# Tuning a minibinder against a Pseudomonas DUF551 protein

The surface this minibinder covers is a set of β-strands rich in aromatic and aliphatic side chains, bordered by charged residues and a proline-rich loop. It belongs to a DUF551 domain-containing protein from Pseudomonas.

Target sequence: MSEWIKCSDRLPETPVNSDTTFIVAVYRSRTYKTYVFAAEWLNEKLLNTDDDEQPEEGTPFTGWYSLEPHDDFDEYWMPLIDSGSGDEVTHWQPMPSPPGTQP

Starting binder, 82 residues long: MPRRRRGRYRLRVYYEYDEDGDIMFELRVSLDLSLEQAKAVVDVFKEFYEEQGYDVEKVEEEEDDDYLDVVYYARERRRRRR

Predicted starting complex, target first:
Amino acid sequence: MSEWIKCSDRLPETPVNSDTTFIVAVYRSRTYKTYVFAAEWLNEKLLNTDDDEQPEEGTPFTGWYSLEPHDDFDEYWMPLIDSGSGDEVTHWQPMPSPPGTQP
Amino acid sequence: MPRRRRGRYRLRVYYEYDEDGDIMFELRVSLDLSLEQAKAVVDVFKEFYEEQGYDVEKVEEEEDDDYLDVVYYARERRRRRR
Repeated sequence: MSEWIKCSDRLPETPVNSDTTFIVAVYRSRTYKTYVFAAEWLNEKLLNTDDDEQPEEGTPFTGWYSLEPHDDFDEYWMPLIDSGSGDEVTHWQPMPSPPGTQP
Repeated sequence: MPRRRRGRYRLRVYYEYDEDGDIMFELRVSLDLSLEQAKAVVDVFKEFYEEQGYDVEKVEEEEDDDYLDVVYYARERRRRRR
């Protein structure tokens, strides 16, 4: 049974100021193919930026991100989709249940 | 108490492409998933590419108590000739 949800139909419903891992399908315009990734959905998550005008409490971000390891920072969030690329997150689904949990 | 890890990743995916456009992908599962959940994730990826019309073959697997790393090769089925 398919569990893919179209982003055009709805996006994940998650707590404010959270990041949650989902499985996503991403269309890449350069290859005309769809690839599957693990990615984080941020819902108004407060993050610090290098912007001089940043509020002390941080700036909220919403969307699909990847948490990257970085030697200089504790957390480094990268947008999953490069601006202007033509790529698109088309579908998402929750992390699957382990097979041993089926009746 | 075991020491807490700073890792936020439960699954990382790396892609490589050969000159024919076939896809090789590697799934590396970190400590935050059970081995059984990791295998369920692998099944989702495999089924996705099979539904897209690829023949998916596992070419490498490494498994430890807290670690799963699998490599798949997805070959397009367009190679049939008449």

At the start, the binder's first strand lies against target residues Y35, V36 and F37, while its helix reaches from that same stretch to the target's M95–P99 loop. Each mutant is built on the template, meaning the best design so far, and compared with it. Every structure and every effect on binding described here is computed, not measured.

## S30→P/E47→R

This mutant is superior to the starting design by the score and becomes the template. Neither position holds a steady contact with the target, before or after. Elsewhere, binder R10 gains salt bridges to target D19 and E40 and settles against L67, while binder R12 loses its bridge to target E68. The benefit is presumably indirect and cannot be assigned to either substitution.

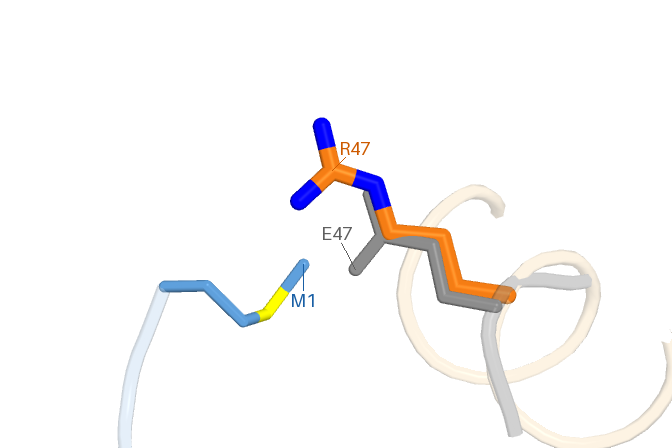
E47→R near target M1, with the old side chain in gray, the new one in orange and the target in blue. Each close-up shows one of several predicted models, with close polar atoms joined by dashes; the text follows the consensus of the predictions, so the two can differ.

## Y15→K/Y17→K/I23→V

By the score, the result is far inferior to the template. All three original binder residues rest against target Y35, and Y15 also touches F37 and hydrogen-bonds to the V36 backbone. The mutant cannot be placed reliably on the target. Two lysines and a shorter aliphatic side chain probably make a poor cover for this aromatic patch.

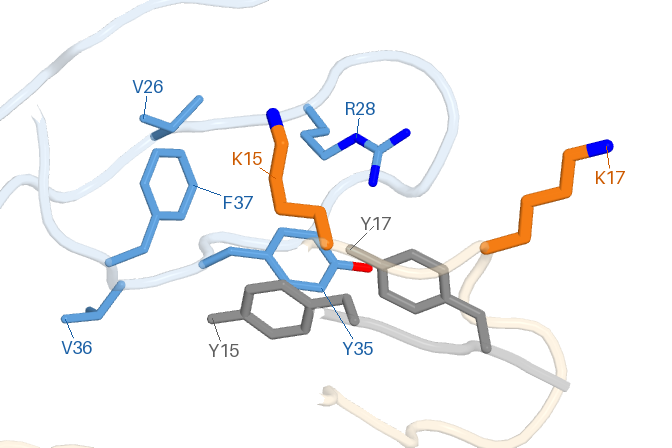
Y15→K and Y17→K with target R28, Y35, V36 and F37.

## I23→M/R78→K

The score is essentially unchanged, so the template stays. Methionine at binder position 23 meets target Y35 as isoleucine does, suggesting that either hydrophobic side chain will serve. Position 78 has no lasting target contact in either form.

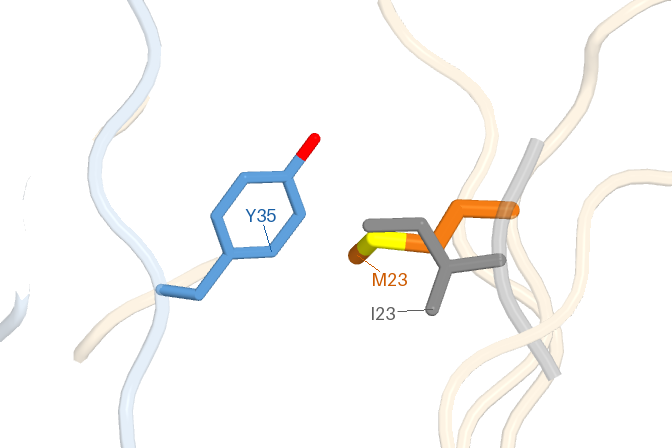
Binder I23→M beside target Y35.

## Y15→W/F45→Y

This pair scores as far inferior, and no dependable binding pose emerges. In the template, binder F45 sits against target I23, V36 and F37, and binder Y15 covers Y35 and F37. A bulkier indole may not fit, or a new hydroxyl may be costly to bury among nonpolar residues.

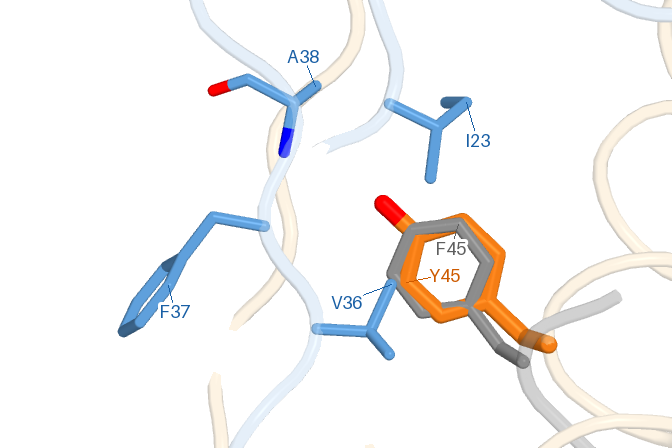
F45→Y with target I23, V36, F37 and A38.

## E36→K/E76→F

The mutant is inferior by the score. Binder E36 only grazes target P99, and its replacement lysine leans on P98. Phenylalanine at 76 gives up a salt bridge to target K33 and finds no steady contact in return. The binder shifts, with its R10 losing target D19 and its R12 regaining target E68. The lost pairing with K33 is one plausible cost.

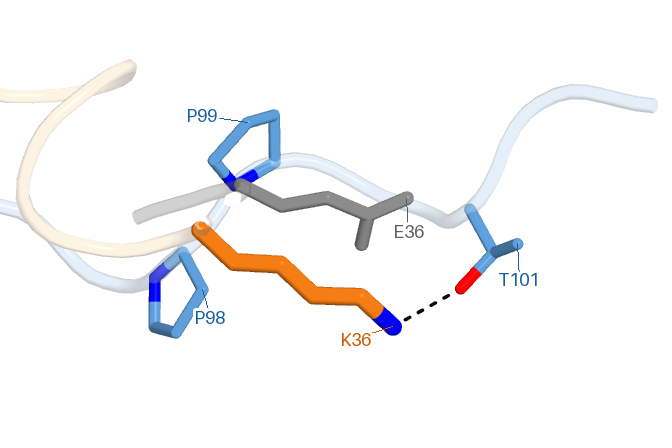
E36→K by target P98, P99 and T101.

## G21→N/F45→V/R47→I

The score puts this combination far below the template. Binder position 21 still just brushes target K33, and 47 still has no steady partner. Valine at 45, however, reaches only target V36, losing I23 and F37. The pose moves, and binder Y49 and E76 lose their bonds to the target's V36 backbone and K33, respectively. An underfilled hydrophobic center is the likeliest explanation, though F45→V is not tested alone.

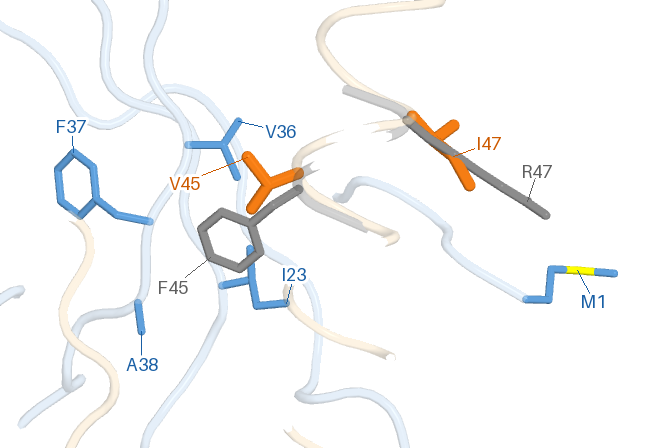
F45→V and R47→I with target M1, I23, V36 and F37.

## E36→R/A40→V/F48→I

Here the outcome is far inferior by the score, with no trustworthy pose to inspect. In the template, binder E36 and A40 lie by the target's proline-rich loop, while F48 spans target W4, T34, Y35 and V36. A branched isoleucine may be unable to replace that broad ring, although the other substitutions could contribute.

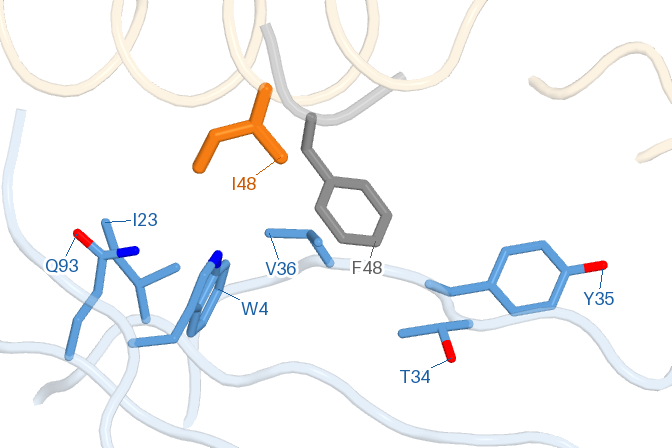
F48→I among target W4, T34, Y35 and V36.

## R10→Y

This single substitution scores about level with the template and is not kept. Binder R10 forms salt bridges with target D19 and E40 and touches L67. Tyrosine instead hydrogen-bonds to D19 and lies against E40 and L67, which apparently makes up for the missing charge.

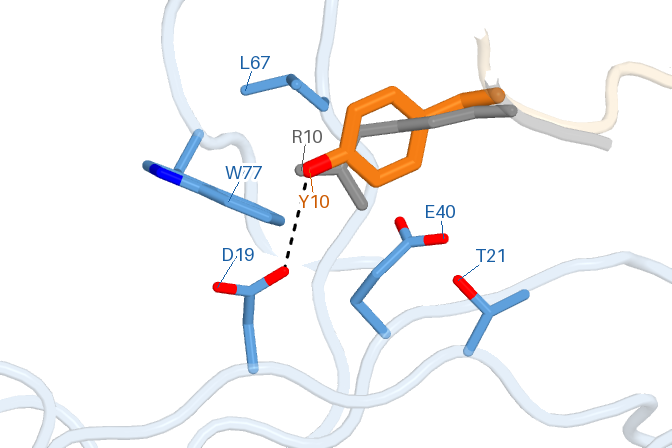
R10→Y with target D19, E40 and L67.

## F48→E/Y49→F

The score marks this mutant as far inferior, and its placement on the target is uncertain. Glutamate puts a charge where binder F48 covers target W4 and T34–V36. Phenylalanine at 49 lacks the hydroxyl that bonds to the target's V36 backbone. Either change could be damaging.

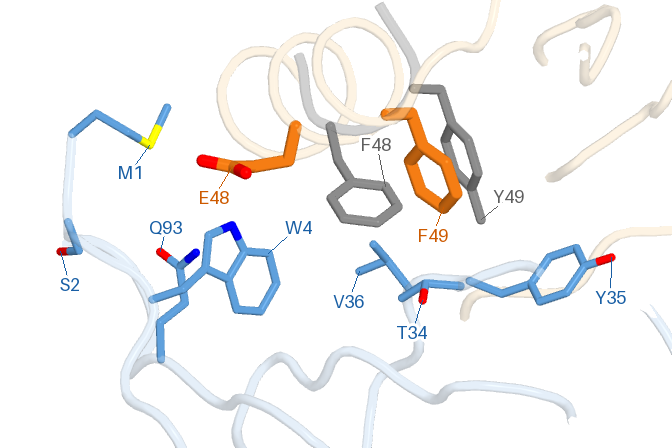
F48→E/Y49→F laid onto the template's pose, with target W4, T34, Y35 and V36.

## L11→I/A40→I

Neither superior nor inferior by the score, this mutant leaves the template in place. Binder I11 keeps leucine's contacts with target A38 and M95, and binder I40 extends from target P96 to P98 and P99. Losses elsewhere may offset that added reach, including the bridge from binder R10 to target D19 and the contact of binder F45 with target I23.

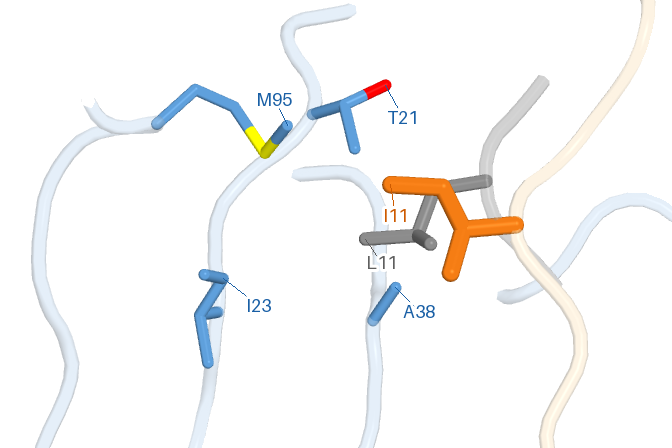
L11→I with target T21, I23, A38 and M95.

## Y15→H/A40→F/Y49→R

These three together are far inferior by the score and yield no convincing pose. Binder Y15 and Y49 both hydrogen-bond to the target's V36 backbone in the template, and A40 touches target P96. Histidine and arginine may be too polar for the central patch, or phenylalanine too large beside the proline.

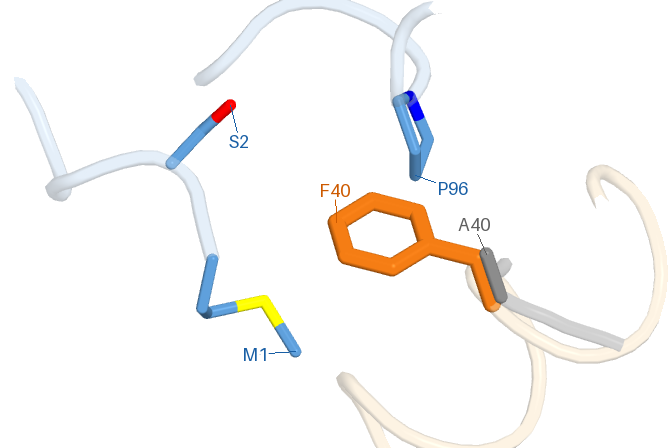
A40→F laid onto the template's pose, near target M1, S2 and P96.

## R10→E/L11→E/Y17→W

Against the template, the score is inferior. Binder E10 loses arginine's contacts with target D19, E40 and L67, plausibly through repulsion between acids. Binder E11 still touches target A38 and bonds to its backbone but lets go of M95, and binder W17 no longer holds target Y35. As the pose shifts, binder R12 and Y15 also lose their hydrogen bonds to the target backbone.

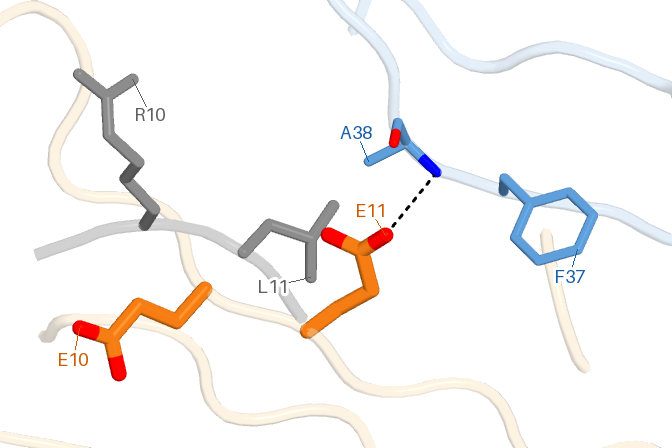
R10→E and L11→E near target F37 and A38, with the old binder laid onto the new pose.

## Y15→M

Methionine proves superior by the score, and this mutant becomes the template. Binder M15 keeps tyrosine's contacts with target Y35 and F37 but drops the hydrogen bond to the V36 backbone, while binder Y49 gains a contact with Y35. That hydrogen bond is evidently dispensable. A flexible, nonpolar chain may suit these rings better than tyrosine does. Lysine, tryptophan and histidine lack that combination of traits, though each appears only alongside other substitutions.

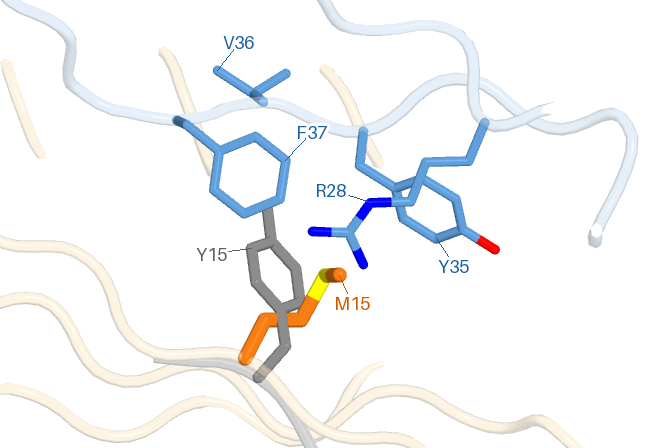
Y15→M with target R28, Y35, V36 and F37.

## Y17→E/V44→I/E62→T

By the score this mutant is superior, and all three substitutions pass into the template. Binder Y17, which by now rests on target T31, gives way to a glutamate that forms a salt bridge with K33 and both touches and hydrogen-bonds to Y35. Isoleucine at binder position 44 keeps target I23 and P96 and adds Q93. Position 62 makes no steady contact either way. Charge pairing and fuller packing could both help, but their shares cannot be separated.

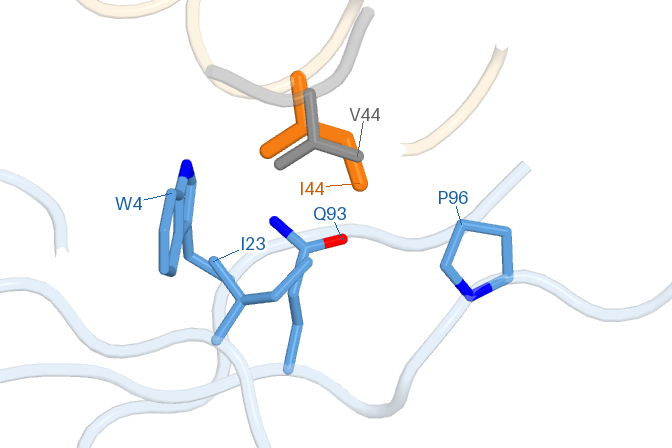
V44→I with target W4, I23, Q93 and P96.

## R10→Y on the updated template

The score shows no real change, and arginine stays. Tyrosine again trades the salt bridges for a hydrogen bond to target D19, this time lying against W77 as well as E40 and L67. Similar results on two templates suggest that the site accepts either solution.

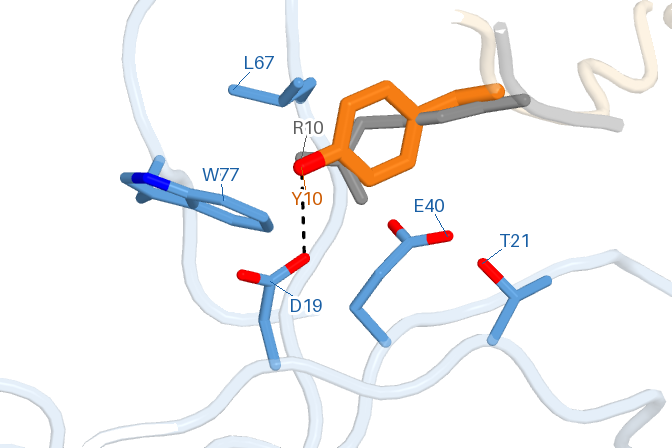
R10→Y with target D19, E40, L67 and W77.

## R6→K

This mutant is on a par with the template by the score and is not adopted. Binder R6 sits in a loop with no steady target partner, and lysine merely skims target E75. A swap that preserves charge at the fringe would be expected to matter little.

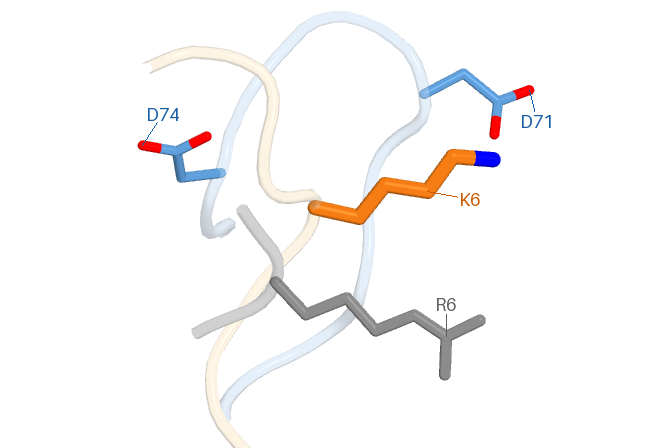
R6→K near target D71 and D74.

## The resulting design

The best design overall carries Y15→M/Y17→E/S30→P/V44→I/E47→R/E62→T. It is far superior to the starting binder by the score, and its interface is predicted with confidence.

Final sequence: MPRRRRGRYRLRVYMEEDEDGDIMFELRVPLDLSLEQAKAVVDIFKRFYEEQGYDVEKVEETEDDDYLDVVYYARERRRRRR

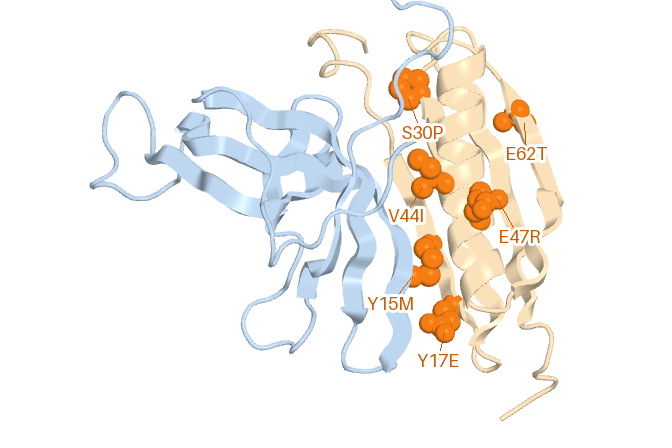
The whole final complex, with the target in pale blue, the binder in pale orange and side chains that differ from the start as orange spheres.

## What this target wants from a binder

The predictions favor a hydrophobic cover over target Y35–F37 and nearby W4 and I23. The binder's helix supplies it through the rings of F45 and F48, with Y49 bonding to the target's V36 backbone. Its strands add a flexible methionine at 15 and isoleucine or methionine at 23. Toward target M95 and P96, nonpolar side chains are favored: leucine or isoleucine at binder position 11, alanine or isoleucine at 40, and, in the best design, isoleucine at 44.

Around that center, the predictions favor matched polar partners: glutamate at binder position 17 facing target K33 and Y35, and arginine or tyrosine at 10 facing target D19 and E40.

They disfavor shrinking binder F45 or F48 or making either more polar, replacing Y49, placing lysine, histidine or tryptophan at 15, putting acids at 10 and 11, and removing an acidic partner of target K33. Each of these warnings comes from mutants with several substitutions, so it marks a likely risk to predicted binding rather than an isolated cause.